The target is a DUF1488 domain-containing protein from Burkholderiaceae. Its site is an acidic patch formed by a helix and a neighboring loop that runs into a strand.

Target sequence: MDASFQISDAQSPTLGDYLSFTITDGAVTVPGRISGTALAVLSPDLDRETAFEANRERIRKAAFEMRRINPGLDMINLGSDNFSS

Starting antibody Fv: VH: EVQLVESGAEVKKPGASVKVSCKASGYTFTKYHMHWVRQAPGQRLEWMGWIDPKIDLIKYSQKFQDRVTITRDTSASTAYMELSSLRSEDTAIYYCARSELSRRRGSRSSSNPILDYWGQGTLVTVSS VL: QSALTQPASVSGSPGQSITISCTGTSSEIGGYYYISWFQQHPGKAPKLMLYDVSKRPSGVSSRFSGSKSGNTASLTISGLQAEDEADYYCSSTRGIYKIVFGGGTKLTVL

Co-folded model of the target and the binder:
Amino acid sequence: MDASFQISDAQSPTLGDYLSFTITDGAVTVPGRISGTALAVLSPDLDRETAFEANRERIRKAAFEMRRINPGLDMINLGSDNFSS
Amino acid sequence: EVQLVESGAEVKKPGASVKVSCKASGYTFTKYHMHWVRQAPGQRLEWMGWIDPKIDLIKYSQKFQDRVTITRDTSASTAYMELSSLRSEDTAIYYCARSELSRRRGSRSSSNPILDYWGQGTLVTVSS
Amino acid sequence: QSALTQPASVSGSPGQSITISCTGTSSEIGGYYYISWFQQHPGKAPKLMLYDVSKRPSGVSSRFSGSKSGNTASLTISGLQAEDEADYYCSSTRGIYKIVFGGGTKLTVL
């Protein structure tokens, strides 16, 4: 069941305080973003891309939960609130 | 001075495994990523993966992910690369290379590897 | 398969300048991608000559310079010397997920 829900590697924008990624949910793909402040909460001593990789499973679970709760969203945006509880 | 010293040359048969070591000195081992890059005779350099030795975080190239295992021993300041199910086309020189990821914490800048220091290389020969 | 294209060989005379090109697609060299250049003498490990397109590490001669325009990066060696004879490789990276290398260029100093 969890195997059909995957997130891609992160992609950094030219400018902006976030990383983007792709969510694959079975045959459906949905764009995702995670804020730099969320990444700093997850791993305050790492660069953004290494923080994403170190916390990949936590990010995948947060994306899954957000999509479960809000199935109509066109994009999943993860902030620090998604990891504080 | 920064030095990366690799283990000696290896001769292996097809189907065997090889484990190459890379001992670092002259810097704080846990502050830098360590990459593995190989070069078959007359061929270009080929990236295999990296490890963050502080947190034991590893990323493999898609080509090698099923056969390569990268590890480290922080008390010995040593990284390891093990390649399994060896084939004749795995005959190559295997390099370790240190990578700086010069990033400010909380920075909006992208992180990019800079392979600033390399080991001397380990020749692995696979022959039947 | 995605690979960076370099000329197989270039040559120059001592004192001259030469340029080695490194060409990819926009998904390999364009906007967000950073280029490094490595020098490799026979039987030796690669040595970093340039990073982030044009930056020189400490101890690398200012005779080595780099640039990028569109999908082509360039390494220029001015005041060519005999010890510059080596293989030269470009690499391209964006973030931490992979490094792509060029096929290499053999520089001959005549």

H: and L: mark heavy- and light-chain residues, and target residues have no prefix. Numbering is sequential along each chain. All structures and binding outcomes here are predictions, with no measurements behind them.

Trial 1 combines H:R108P and L:Y97H. H:R108, in CDR-H3, touches G16 and hydrogen-bonds to R48 through its backbone. L:Y97, in CDR-L3, lies against D9, A10 and E53 and bonds to the A10 backbone. Predicted binding is improved, so this becomes the template, the design that further mutations build on. The histidine bonds to D47 and touches E49, while the proline only grazes G16 and R48. Proline may stiffen the loop, but neither mutation can be credited alone.

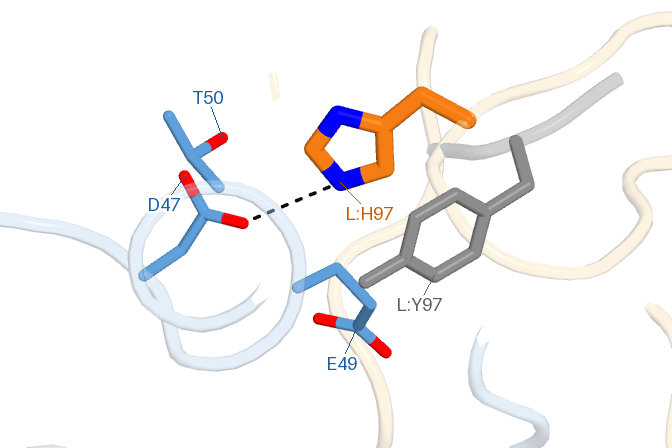
L:Y97H near D47, E49 and T50, with the old binder overlaid on the new pose, the old side chain gray, the new one orange and target residues blue. In every panel, a dashed line is a polar contact in that particular model; a bond that most other predictions lack is treated as absent in the text.

Trial 2 makes H:L57F, H:S110P and L:Y32F. In the template, H:L57 rests on E53 and A54 of the helix, H:S110 hydrogen-bonds to S12, and L:Y32 touches S12. The variant is expected to be a much weaker binder. It cannot be placed reliably, so contacts offer no explanation.

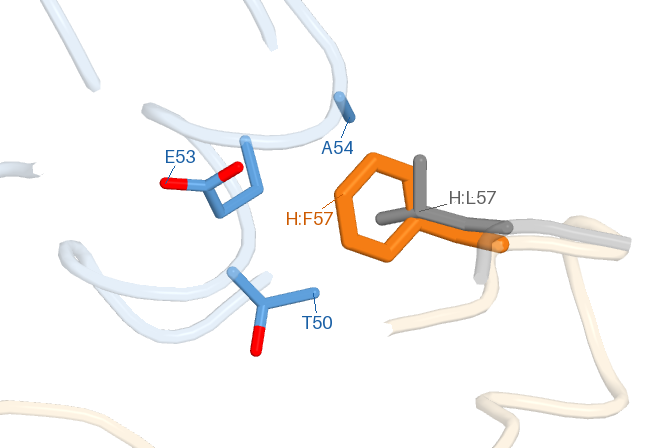
H:L57F beside T50, E53 and A54.

Trial 3 tests L:Y32D alone, replacing the CDR-L1 ring that touches S12. Predicted binding is reduced. The aspartate hydrogen-bonds to T14, but the pose shifts and contacts rearrange, with H:K59 leaving E53 and L:I96 moving from D9 to T50. That rearrangement may cost more than the new bond provides.

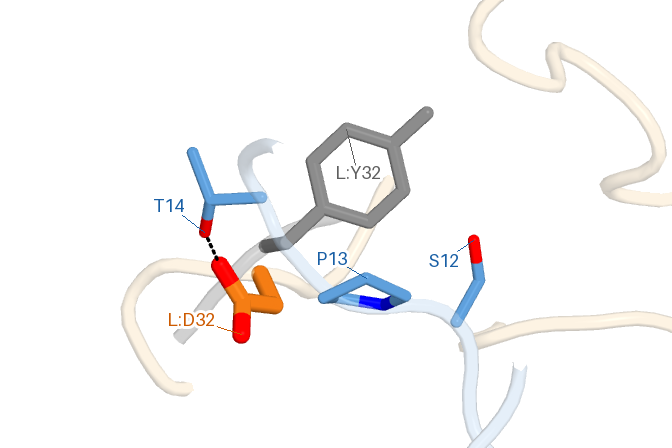
L:Y32D beside S12, P13 and T14.

Trial 4 introduces H:D52L in CDR-H2, where the aspartate only skims L46 and T50. Predicted binding is greatly improved, and the mutation is kept. Leucine makes no closer contact, but the pose shifts: H:H33 hydrogen-bonds to T50, H:L101 meets D47, and H:G106 forms a backbone-to-backbone bond with G16. Removing a negative charge near an acidic surface plausibly lets the heavy chain settle better.

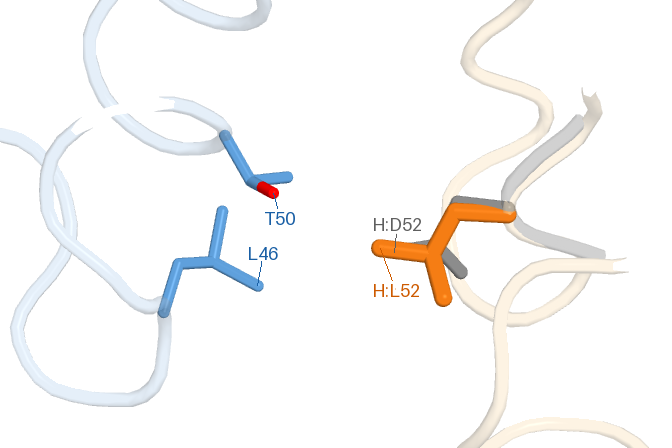
H:D52L with L46 and T50.

Trial 5 is H:K59Y. The lysine forms a salt bridge with D9 while sitting near the like charge of R56. A weaker binder is expected. Tyrosine hydrogen-bonds to D9 and leans on D9 and E53, but the salt bridge is gone and CDR-H3 loses contacts with P13, G16 and D17. Either loss could be responsible.

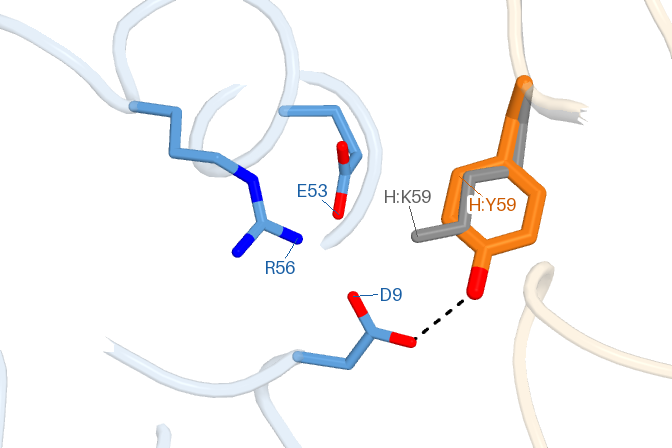
H:K59Y among D9, E53 and R56.

Trial 6 changes CDR-H3 with H:P108R, H:S109R and H:S110T. H:P108 touches D17, H:S109 nestles against Y18, L19 and R48 while bonding to the Y18 backbone, and H:S110 grazes S12. Predicted binding is sharply reduced. H:R109 holds only R48, its mutated neighbors make little contact, and nearby bonds to the P13 and G16 backbones disappear. The larger residues probably disturb the loop's close fit.

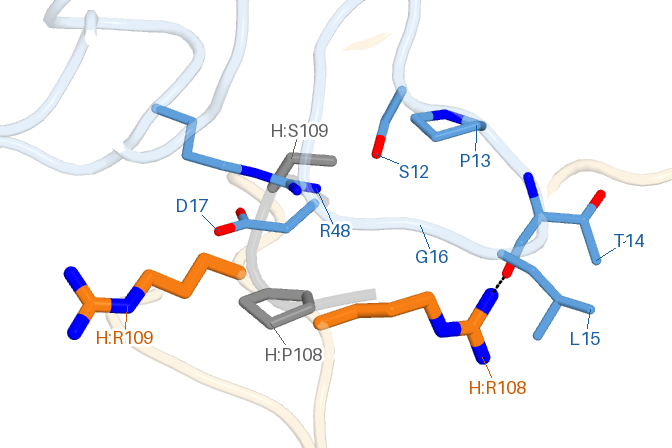
H:S109R and H:P108R with S12 through D17 and R48.

Trial 7 brings together H:R105E, L:Y32G and L:Y33V. H:R105 now just brushes T14, L:Y32 rests against it, and L:Y33 has no lasting target contact. This design is expected to be a stronger binder and becomes the template. The new residues hardly engage the target, but H:R104 gains a hydrogen bond to the P13 backbone, and the H:S111 backbone bonds to E49. The benefit looks indirect and cannot be assigned to one mutation.

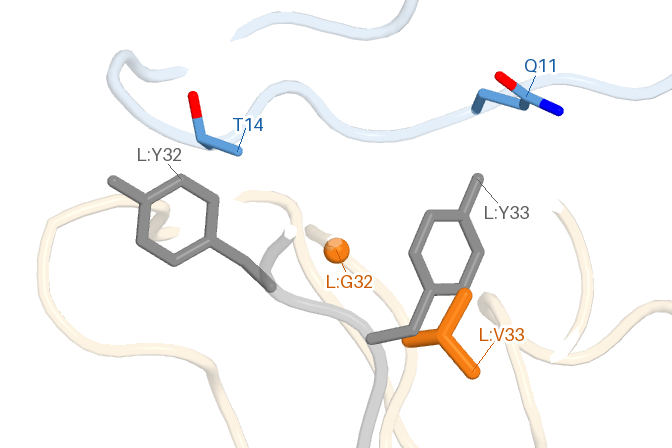
L:Y32G and L:Y33V near Q11 and T14.

Trial 8 applies L:G32D, L:V33Y and L:H97Y. The first two positions make no stable contact, while L:H97 by now touches D9 and E53 and bonds to the A10 backbone. Predicted binding is improved, and all three are carried forward. L:D32 hydrogen-bonds to T14, L:R94 gains a bond to the S12 backbone, and L:Y33 stays off the target. L:Y97 keeps the histidine's contacts, adding packing against A10 and a bond to E53. A fuller light-chain grip is the likely reason.

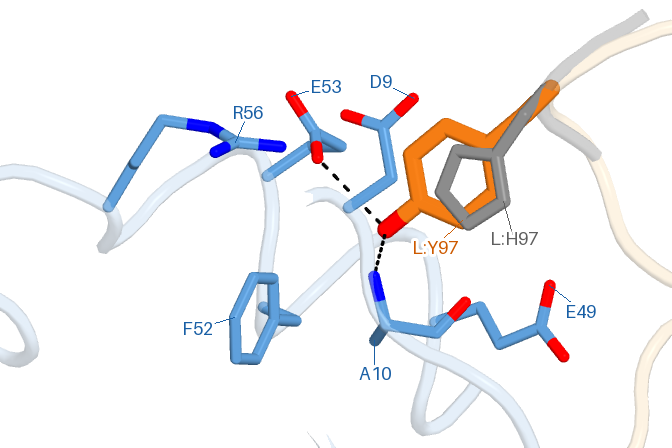
L:H97Y with D9, A10, E49, F52, E53 and R56.

Trial 9 makes H:S110D, H:S111Y and L:Y97F. H:S110 skims S12 and E49, H:S111 bonds to D47 and touches E49, and L:Y97 bonds to A10 and E53. Predicted binding is greatly reduced, and no dependable pose emerges. An acid near E49, extra bulk near D47 and the missing hydroxyl at L:97 are all possible causes.

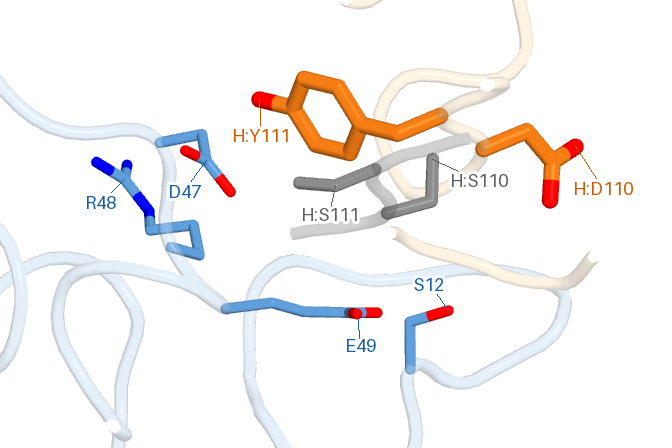
H:S111Y and H:S110D, overlaid on the earlier design's pose, near S12, D47, R48 and E49.

Trial 10 combines H:K59H, L:D32L and L:Y97W, replacing the salt bridge partner of D9, the hydrogen-bond partner of T14 and the ring lying on D9, A10 and E53. Predicted binding is essentially unchanged, and the template stays. Histidine only brushes E53 and leucine finds no steady partner, but tryptophan covers D9, A10, E49 and F52 and bonds to E53. Its broader ring may offset the other losses.

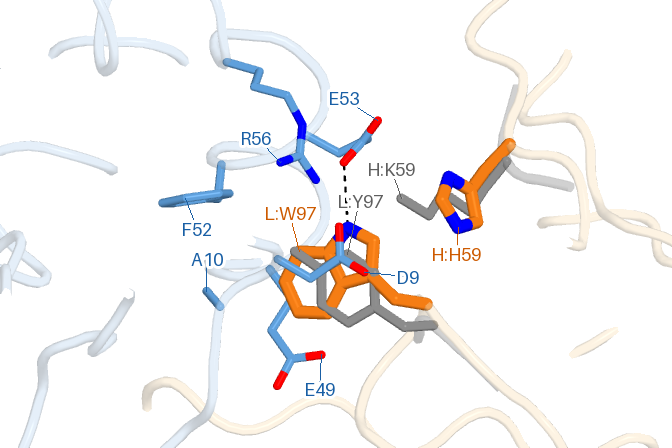
L:Y97W and H:K59H with D9, A10, E49, F52, E53 and R56.

Trial 11 tests L:D32Y, replacing the aspartate bonded to T14. The result is a weaker predicted binder. Tyrosine makes no lasting contact, and L:R94 lets go of Q11 and S12. Since trial 3 favored tyrosine over aspartate, the preference here seems to depend on the pose and the surrounding mutations.

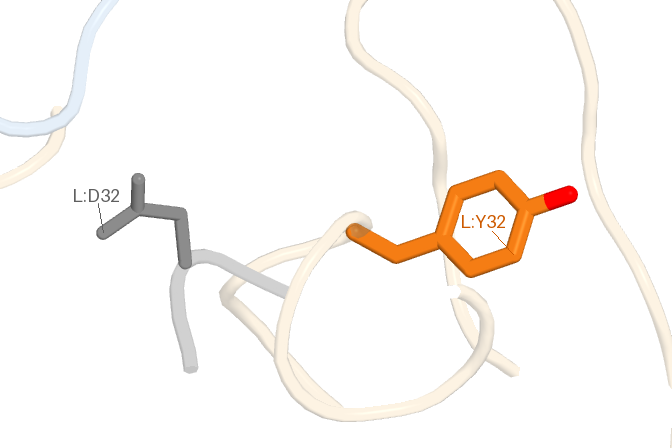
L:D32Y, with the old binder overlaid on the new pose and no target residue near enough to draw.

Trial 12 introduces L:G95D at a glycine that scarcely reaches E49. Predicted binding is about the same, and the mutation is not kept. The aspartate stays just as peripheral, which may be why its charge is tolerated. H:S111 gains a backbone bond to E49, while L:R94 loses Q11.

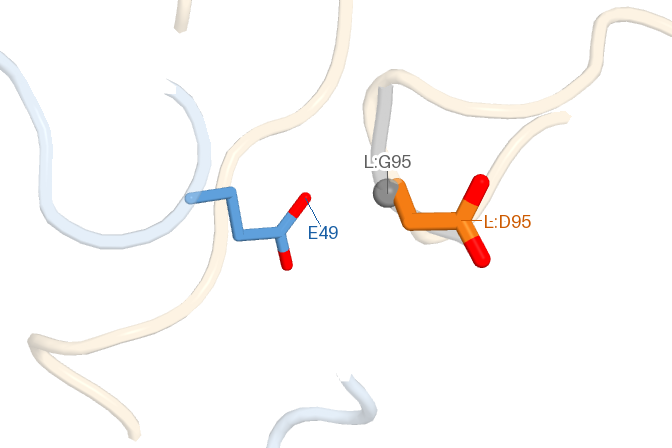
L:G95D next to E49.

Trial 13 is H:S109N. The serine is tucked among D17, Y18, L19 and R48 and bonds to the Y18 backbone. A much weaker binder is expected. Asparagine instead touches P13 and bonds to the G16 backbone, and the bonds from H:G106 to G16 and H:R104 to S12 are lost. The serine's niche appears too tight for even a modestly larger side chain, consistent with trial 6.

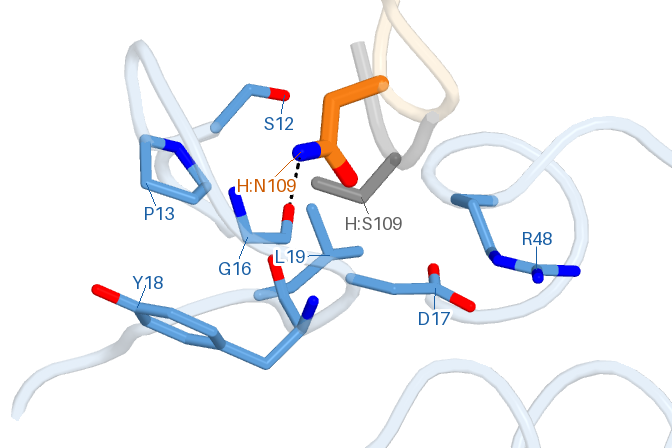
H:S109N with S12, P13, G16 through L19, and R48.

Trial 14 makes L:Y97L, removing the ring that spans D9, A10 and E53. Predicted binding is strongly reduced. Leucine retains only a contact with E53, and H:S111 comes away from D47 and E49. Hydrophobicity alone seems insufficient here, since histidine, tyrosine and tryptophan all offer a flat ring with a hydrogen-bonding group.

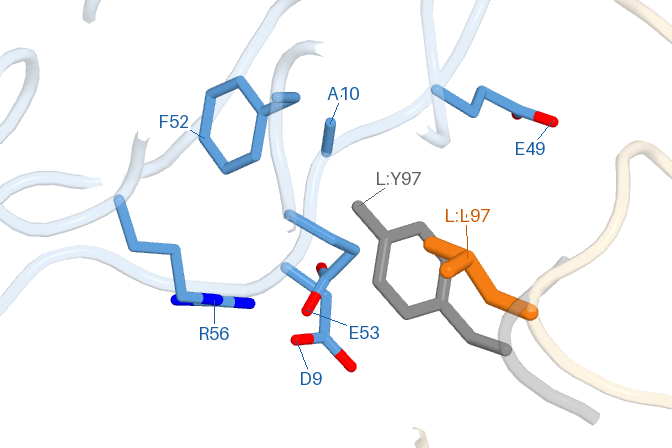
L:Y97L among D9, A10, E49, F52, E53 and R56.

Trial 15 joins H:L57D, L:G95F and L:Y97A. H:L57 sits on E53 and A54, L:G95 grazes E49, and L:Y97 holds D9, A10 and E53. This variant is expected to be a far weaker binder. Its placement is too uncertain to read contacts from, though losing the ring and putting an acid beside E53 are both plausible liabilities.

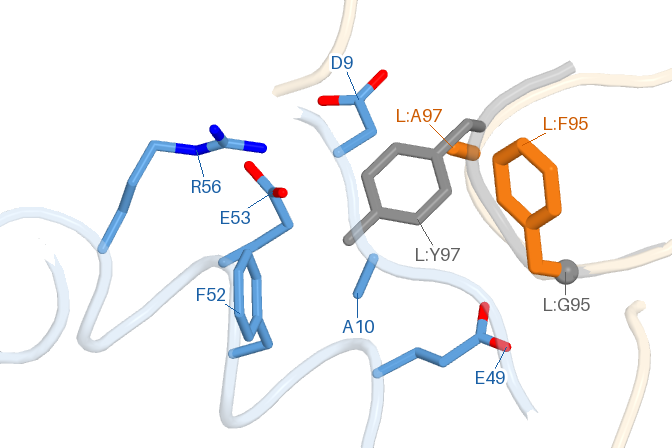
L:Y97A and L:G95F, overlaid on the earlier design's pose, near D9, A10, E49 and E53.

Trial 16 applies H:H33F, H:G106R and H:S107R. The original residues hydrogen-bond to T50, the G16 backbone and the P13 backbone, respectively. Predicted binding is reduced. Phenylalanine touches T50 without bonding, the arginines contribute little contact, and H:R104 and H:P108 lose their hold on the target loop. Added positive charge apparently does not make up for a poorer fit.

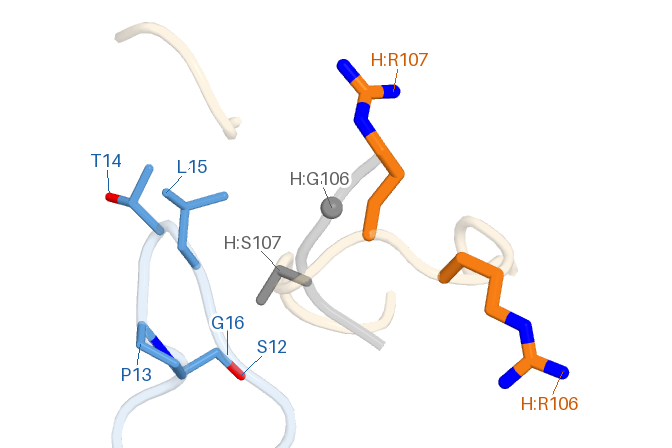
H:S107R and H:G106R along S12 through G16.

Trial 17 pairs H:K54I with L:R94S. H:K54 only brushes D45, whereas L:R94 lies against Q11 and bonds to the S12 backbone. The pair gives a weaker predicted binder. Neither replacement keeps a stable contact. Losing the arginine's reach is the likelier cause, although it is not tested alone.

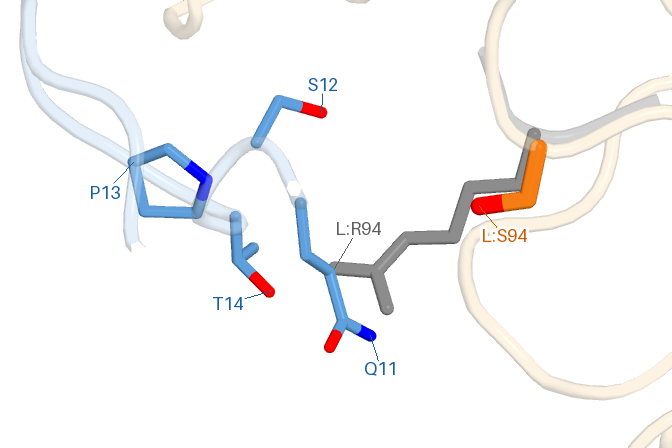
L:R94S beside Q11, S12, P13 and T14.

The best design overall is the template from trial 8, which differs from the start by H:D52L, H:R105E, H:R108P and L:Y32D. Its predicted binding is greatly improved over the start, and its interface is modelled with confidence.

Final sequence: VH: EVQLVESGAEVKKPGASVKVSCKASGYTFTKYHMHWVRQAPGQRLEWMGWILPKIDLIKYSQKFQDRVTITRDTSASTAYMELSSLRSEDTAIYYCARSELSRREGSPSSSNPILDYWGQGTLVTVSS VL: QSALTQPASVSGSPGQSITISCTGTSSEIGGDYYISWFQQHPGKAPKLMLYDVSKRPSGVSSRFSGSKSGNTASLTISGLQAEDEADYYCSSTRGIYKIVFGGGTKLTVL

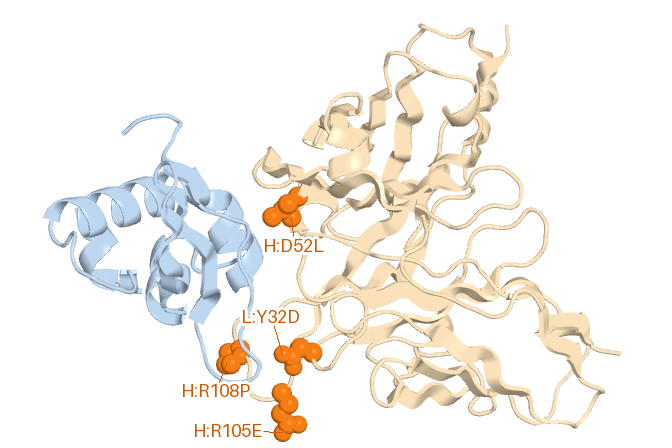
The final complex, with the target pale blue, the binder pale orange and side chains that differ from the start as orange spheres.

Against this target, the predictions favor a CDR-H3 that closely follows the backbone from S12 to L19. That means small residues at H:G106, H:S107 and especially H:S109, with H:P108 against D17 and H:R104 bonding to S12 and P13. Along the helix and the loop leading into it, they favor leucine over aspartate at H:52, together with a nonpolar contact from H:L57 and hydrogen bonds from H:H33 to T50 and H:S111 to D47.

On the light chain, the predictions favor a hydrogen-bonding aromatic at L:97, where tyrosine serves well and tryptophan may also fit. The long side chain of L:R94 reaches Q11 and S12, and aspartate at L:32 suits T14 in the final pose, though not in the earlier one.

The changes to avoid are extra bulk at the CDR-H3 tip, an aliphatic residue at L:97 and tyrosine in place of H:K59. Positive charge appears useful where it has a partner, as H:K59 does in D9, but both trials that add arginines to CDR-H3 reduce predicted binding despite the acidic site.